Biochemist: The target is a helix-turn-helix protein from Polyangium.

Its sequence is: MSEHEKEPPSTPAVLTDEQAARVRERLERFARGTSVRIAARSLGYARRYMHAVIAGEIRPSVHFAAQVARVTRVDLAALLGLPGAAP

The starting binder, a nanobody numbered sequentially along its chain, is: QVQLQESGGGLVQAGGSLRLSCAASGRTSSIPVMGWFRQAPGKEREFVAAIVRVNGFTNYADSVKGRFTISRDNAKNTVYLQMNSLKPEDTAVYYCAALSLDYYPDEDYYWGQGTQVTVSS

All structures and binding outcomes here are computed predictions, not measurements.

The first mutant combines F57Y and T58D in CDR2 with S100D in CDR3. F57 rests against target R41 and S42, T58 grazes I38 and R41, and the S100 backbone hydrogen-bonds to target R29. Is the binder predicted to become less sticky?

Structural biologist: No, about equally sticky. Y57 adds contact with target I38, D100 keeps the backbone bond, and binder D102 gains a salt bridge to target R26. However, binder R53 loses its packing against target R73, and binder N59 its hydrogen bond to target R37. These changes may cancel, and the starting design stays.

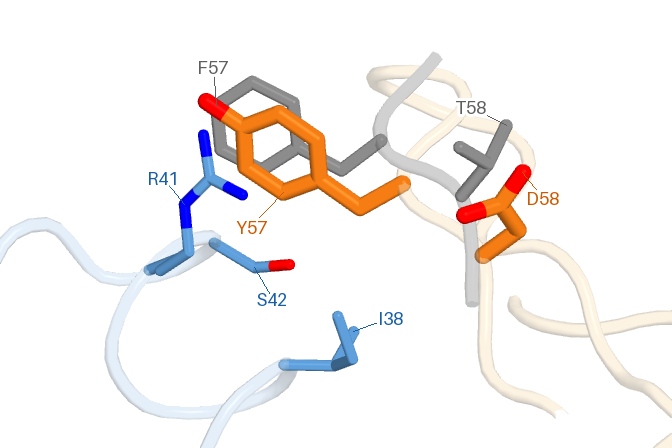
F57Y and T58D beside target I38, R41 and S42, with old side chains gray, new ones orange and target residues blue. Each close-up shows one of several predicted models, with close polar atoms joined by dashes; the text goes by what most predictions agree on, which may be fewer bonds.

Biochemist: Binder P32, in CDR1, touches target T72. Binder L101 nestles among target R26, R29, F30 and T72, its backbone bonding to both arginines. Weaker or stronger in the prediction: the binder with P32W, S100D and L101W?

Structural biologist: Much weaker, with no reliable placement on the target. S100D is tolerated in the previous mutant, so crowding by one or both tryptophans seems the likelier cause.

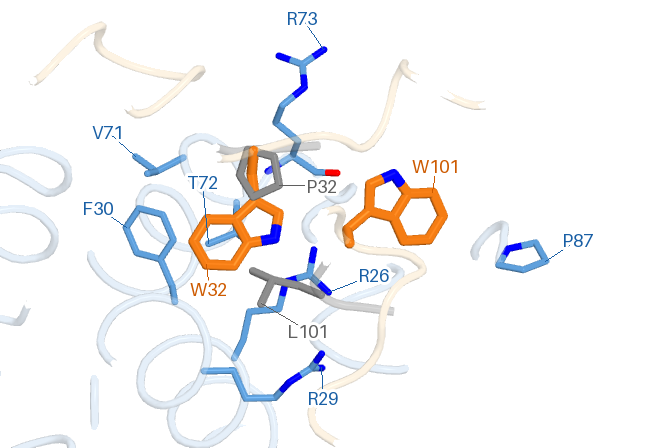
L101W and P32W laid onto the earlier pose, near target R26, R29, F30 and T72.

Biochemist: If F57R alone replaced the ring beside target R41 and S42, would predicted binding suffer?

Structural biologist: Yes, severely, and no convincing complex forms. The substitution puts a positive charge next to target R41, which probably repels it.

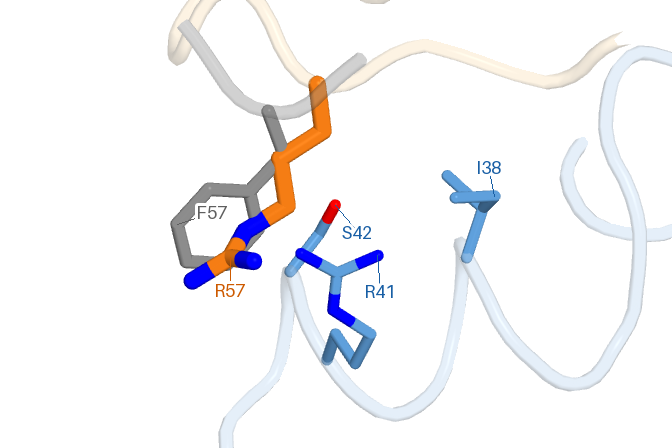
F57R with target I38, R41 and S42.

Biochemist: Binder V54 leans on target V71, T58 lies at the edge of the contact, and L101 sits against target F30 and its neighbors. Is modelled binding preserved, improved or reduced following V54S, T58S and L101D?

Structural biologist: Greatly reduced, leaving the binder's position uncertain. Two hydrophobic contacts turn polar, which may cost more than aspartate could gain from the nearby target arginines. No single substitution can be blamed.

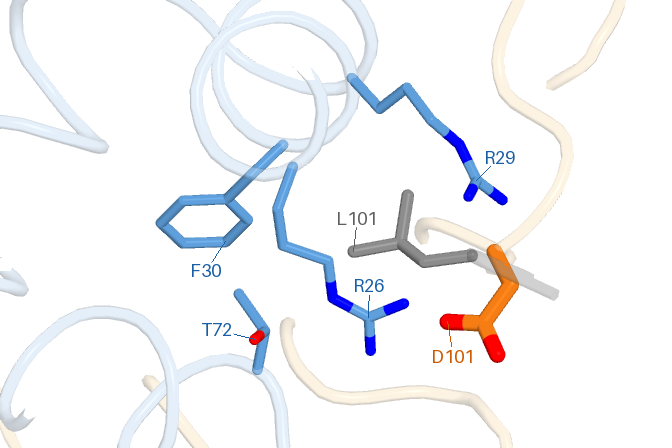
L101D with target R26, R29, F30 and T72.

Biochemist: Binder I31 brushes target R73, N59 bonds to target R37 and touches I38, and Y109 lies on target G33, bonding to its backbone. With I31Q, N59R and Y109D, is the binder expected to be less sticky?

Structural biologist: Yes, far less sticky, with no trustworthy contacts to inspect. Repulsion between binder R59 and target R37 is plausible, as is a cost for removing the ring at binder position 109.

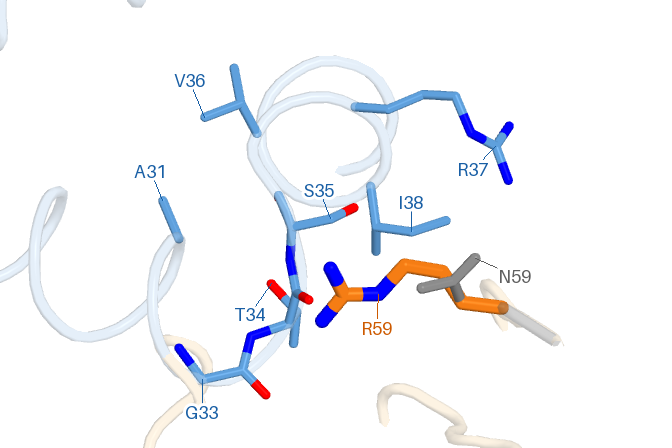
N59R laid onto the earlier pose, near target S35, R37 and I38.

Biochemist: Binder V52 lightly touches target I38, S42 and V71. Is predicted binding weaker or stronger with V52I, plus I31N and Y109K at the sites facing target R73 and G33?

Structural biologist: Far weaker, and the binder finds no dependable fit. Lysine may suit this arginine-rich face poorly, though either other substitution could contribute.

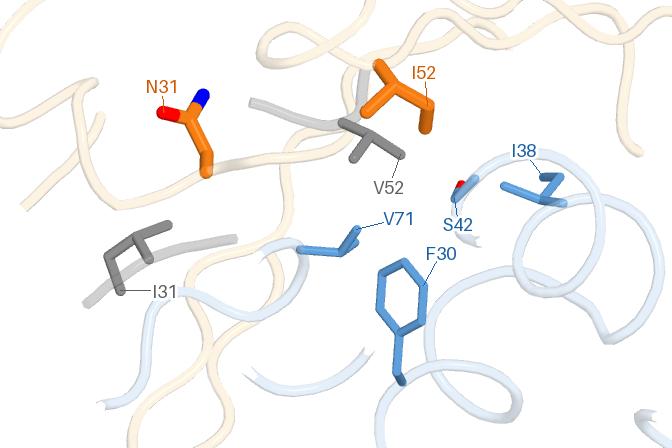
V52I and I31N with target F30, I38, S42 and V71.

Biochemist: If F57K were made, again beside target R41 and S42, would computed binding suffer?

Structural biologist: Yes, badly, with no well-defined complex. Lysine and arginine each have this effect alone, suggesting that this position cannot trade its hydrophobic surface for a positive charge.

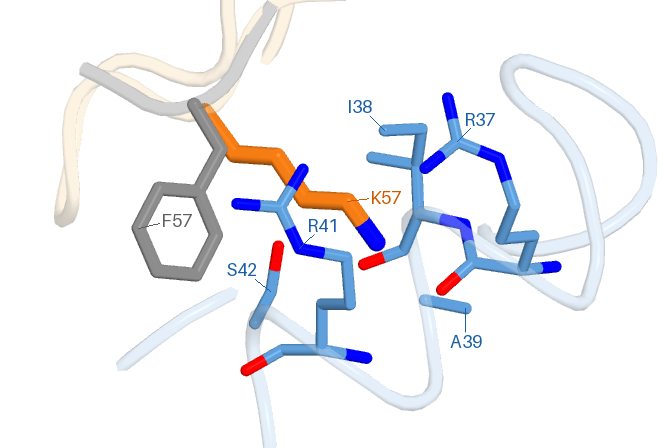
F57K laid onto the earlier pose, near target I38, R41 and S42.

Biochemist: Is predicted binding preserved, improved or reduced following P32K, which replaces the proline against target T72?

Structural biologist: Sharply reduced, and the docking becomes unreliable. A long, charged side chain probably fits poorly so close to target F30 and R73.

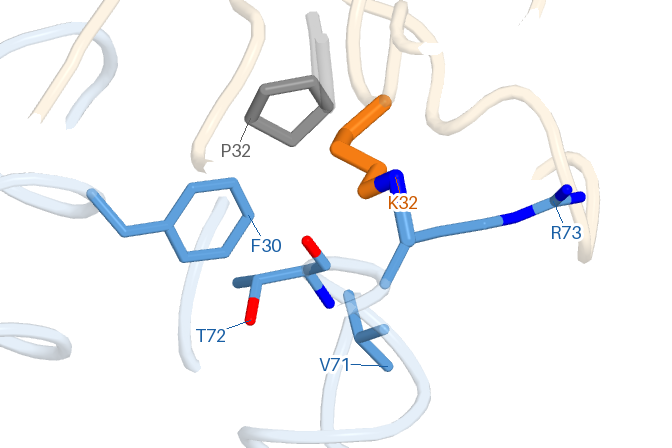
P32K with target F30, V71, T72 and R73.

Biochemist: Binder V52 and F57 both border target S42, while the D102 backbone bonds to target R29. With V52H, F57Y and D102S, does the modelled binder become less sticky?

Structural biologist: Yes, much less, without a credible bound arrangement. F57Y is tolerated in the first mutant, so suspicion falls on the larger, polar histidine or the loss of an acid near the target's arginines.

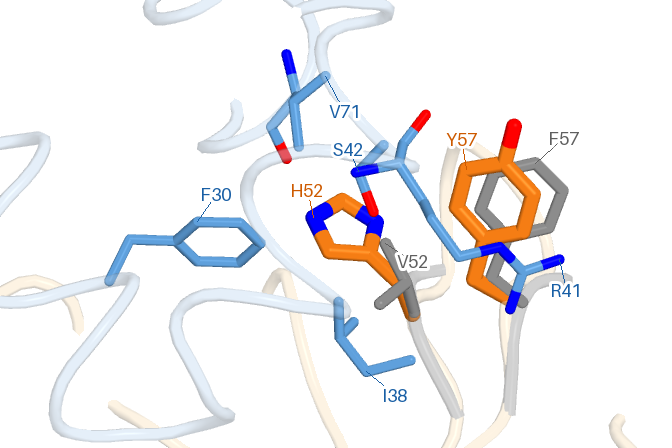
V52H and F57Y laid onto the earlier pose, near target F30, I38, R41 and S42.

Biochemist: Binder R53 lies against target R73, positive beside positive. Weaker or stronger in the prediction: the binder with R53K?

Structural biologist: Neither. Lysine keeps both the contact and the like-charge pairing, which probably explains why little changes. Binder K65 also comes near target R37. The starting sequence remains the best design so far.

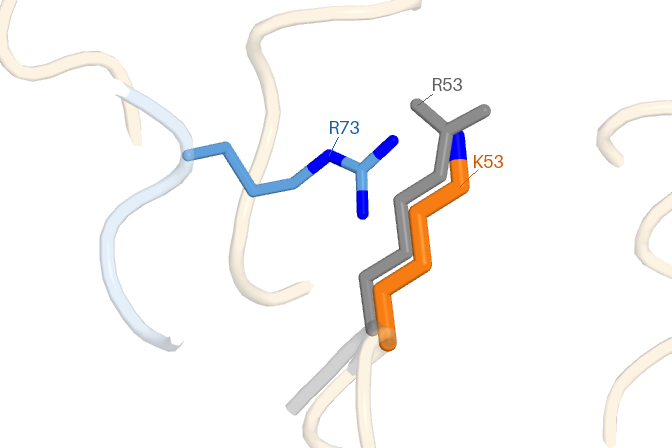
R53K with target R73.

Biochemist: Binder P32 meets target T72, V33 meets target F30 and T34, and Y109 bonds to target G33. If P32A, V33A and Y109H were made, would predicted binding suffer?

Structural biologist: No, it would improve, and all three carry forward in the best design so far. A32 reaches target F30 as well as T72, and the binder's I31 backbone gains a hydrogen bond to target R73, against which binder R53 stops packing. A33 only skims target T34, and H109 stays on target G33 without the hydrogen bond. Smaller residues may let CDR1 settle more favorably, but the credit cannot be divided.

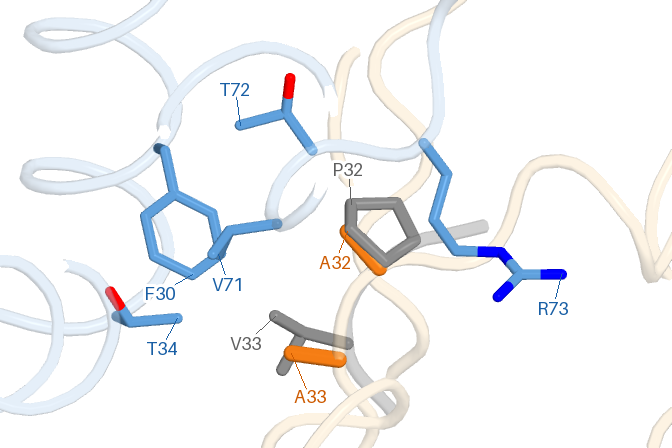
P32A and V33A with target F30, T34, T72 and R73.

Biochemist: In that design, Y103 has only glancing contact with target V74. Is computed binding preserved, improved or reduced following Y103E?

Structural biologist: Preserved, and the substitution is not kept. E103 grazes target R29 without forming a salt bridge, so its charge apparently adds little. Elsewhere, binder N59 bonds to target S35 and binder R53 returns to target R73.

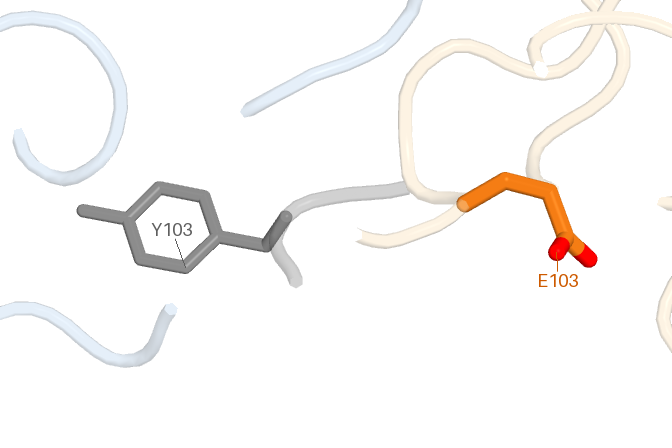
Y103E, with the old binder laid onto the new pose and no target residue close enough to draw.

Biochemist: Binder S30 just reaches target R73. With S30P, is the binder predicted to become less sticky?

Structural biologist: No, about as sticky, so serine stays. Proline only brushes target T72 and R73, while binder R53 again rests on that arginine. Position 30 seems peripheral.

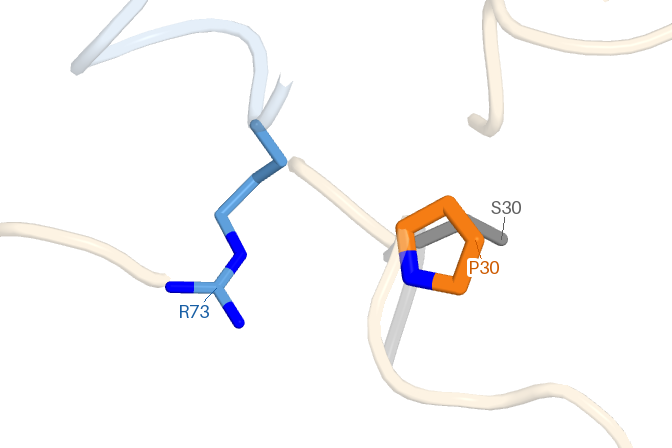
S30P with target R73.

Biochemist: The binder's S29 backbone bonds to target R73, V54 contacts target V71, and L101 sits among target R26, R29, F30 and T72. Is modelled binding weaker or stronger with S29A, V54Y and L101S?

Structural biologist: Far weaker, with no clear docking position. Serine would give up most of leucine's hydrophobic contact, a likely cost, although the bulky tyrosine or the alanine could also matter.

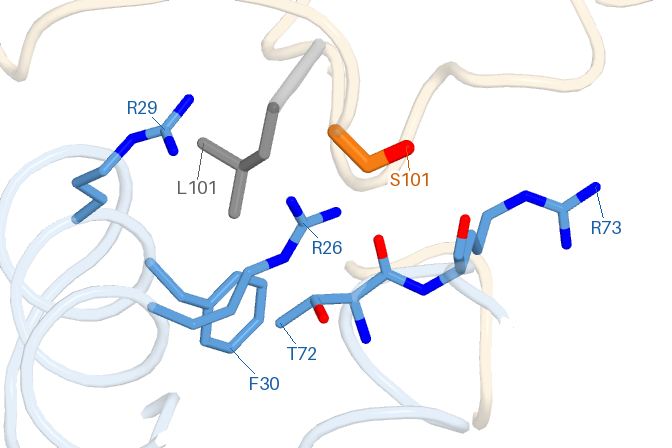
L101S laid onto the earlier pose, near target R26, R29, F30 and T72.

Biochemist: Binder D108 forms salt bridges with target R29 and R32. If D108E were made along with V54G, facing target V71, and F57Y, facing target R41 and S42, would predicted binding suffer?

Structural biologist: Yes, it would. E108 and Y57 keep their predecessors' partners, but G54 only skims target R70, V71 and R73. Binder S29 and I31 lose their backbone bonds to target R73, and binder A32 leaves target F30, although binder N55 gains a bond to the target's S42 backbone. Removing valine may loosen the neighboring CDR1, but this mutant does not isolate that effect.

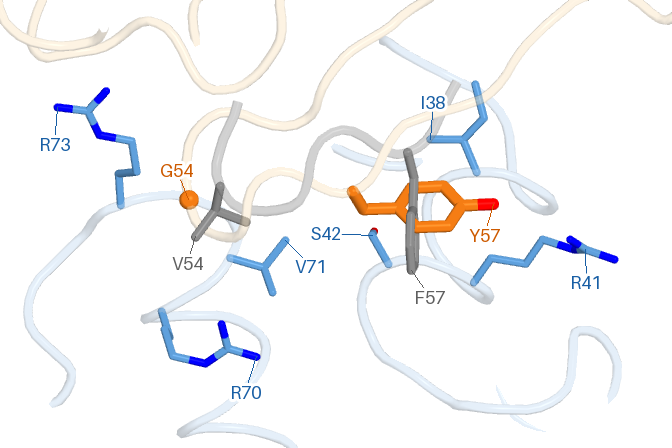
F57Y and V54G with target R41, S42, R70, V71 and R73.

Biochemist: Binder R53 still holds its positive charge near target R73. Is expected binding preserved, improved or reduced following R53M?

Structural biologist: Improved, making this the best design so far. Methionine hardly contacts target R73, and binder D102 gains a salt bridge to target R26. Since lysine makes no real difference here, relief of charge repulsion is the likely reason.

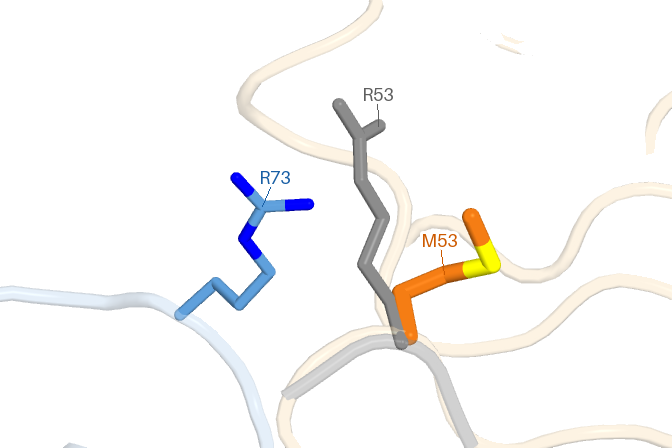
R53M with target R73.

Biochemist: Binder N55 grazes target S42, and F57 lies on target R41 and S42. Binder L101 occupies its site by target F30, with backbone bonds to R26 and R29. With N55V, F57I and L101I, is the binder predicted to be less sticky?

Structural biologist: No, far stickier, and this becomes the best design so far. V55 presses against target S42, and I57 against target I38 and R41. I101 keeps leucine's packing partners and the bond to target R26, though the bond to R29 goes, as does the salt bridge from binder D102. Branched hydrophobic side chains may fit these surfaces more snugly, but the contacts do not fully explain so large a gain or single out one substitution.

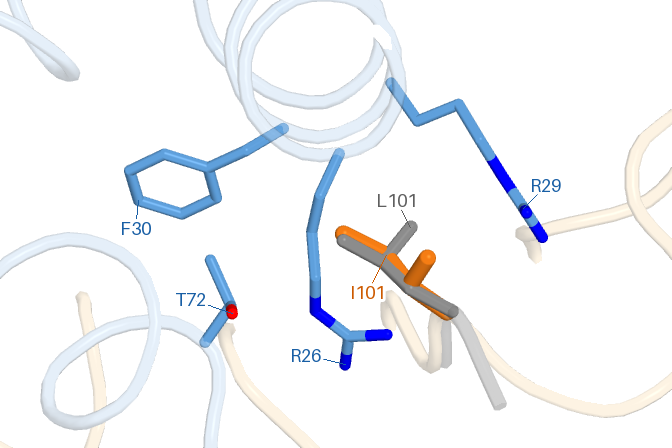
L101I with target R26, R29, F30 and T72.

Biochemist: Now binder S30 brushes target T72, I101 holds the site by target F30, and Y103 has no consistent partner. Weaker or stronger in the prediction: the binder with S30R, I101L and Y103E?

Structural biologist: Neither, so none is kept. R30 bonds to the backbone of target P87, which E103 grazes, and leucine makes the same contacts as isoleucine. This hints that the preceding gain owes more to CDR2, though the accompanying substitutions could mask a difference.

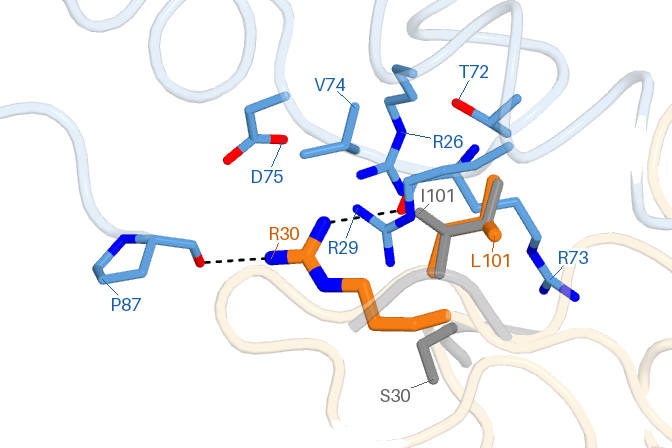
I101L and S30R with target R26, R29, T72, R73 and P87.

Biochemist: If Y103E alone replaced that unengaged tyrosine, would computed binding suffer?

Structural biologist: No, it would hold steady, and tyrosine stays. Glutamate merely brushes target P87, apparently too far out to pair usefully with an arginine.

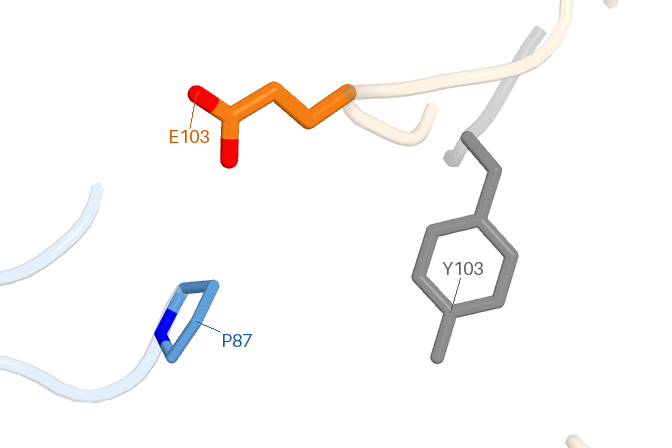
Y103E with target P87.

Biochemist: Which design comes out best overall?

Structural biologist: The one carrying P32A, V33A, R53M, N55V, F57I, L101I and Y109H. It has a confidently modelled interface and is predicted to bind far better than the start.

Its sequence is: QVQLQESGGGLVQAGGSLRLSCAASGRTSSIAAMGWFRQAPGKEREFVAAIVMVVGITNYADSVKGRFTISRDNAKNTVYLQMNSLKPEDTAVYYCAALSIDYYPDEDHYWGQGTQVTVSS

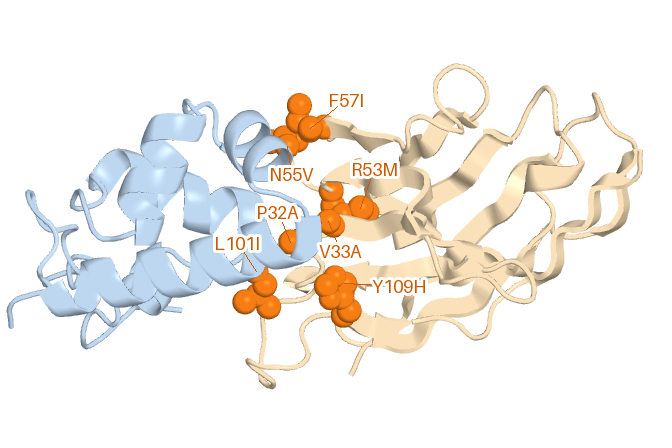
The whole final complex, with the target pale blue, the binder pale orange and side chains that differ from the start as orange spheres.

Biochemist: What does this target want from a binder?

Structural biologist: The predictions favor compact hydrophobic side chains on a patch bordered by arginines. Binder A32, V52, L99 and I101 gather around target F30, with alanine or proline suiting position 32 and leucine or isoleucine suiting 101. In CDR2, V54 covers target V71, V55 meets target S42, and I57 lies against target I38 and R41. Around the rim, the binder's S29 and I31 backbones bond to target R73, and an acid at 108 pairs with target R29 and R32. Uncharged methionine is favored at binder position 53, while 30 and 103 tolerate change.

The predictions argue most clearly against positive charge at binder position 57 and lysine at 32. Less certainly, because these substitutions come in combinations, they disfavor tryptophan at 32 or 101, small polar residues at 101, a charge at 109, and replacing the valines at 52 and 54.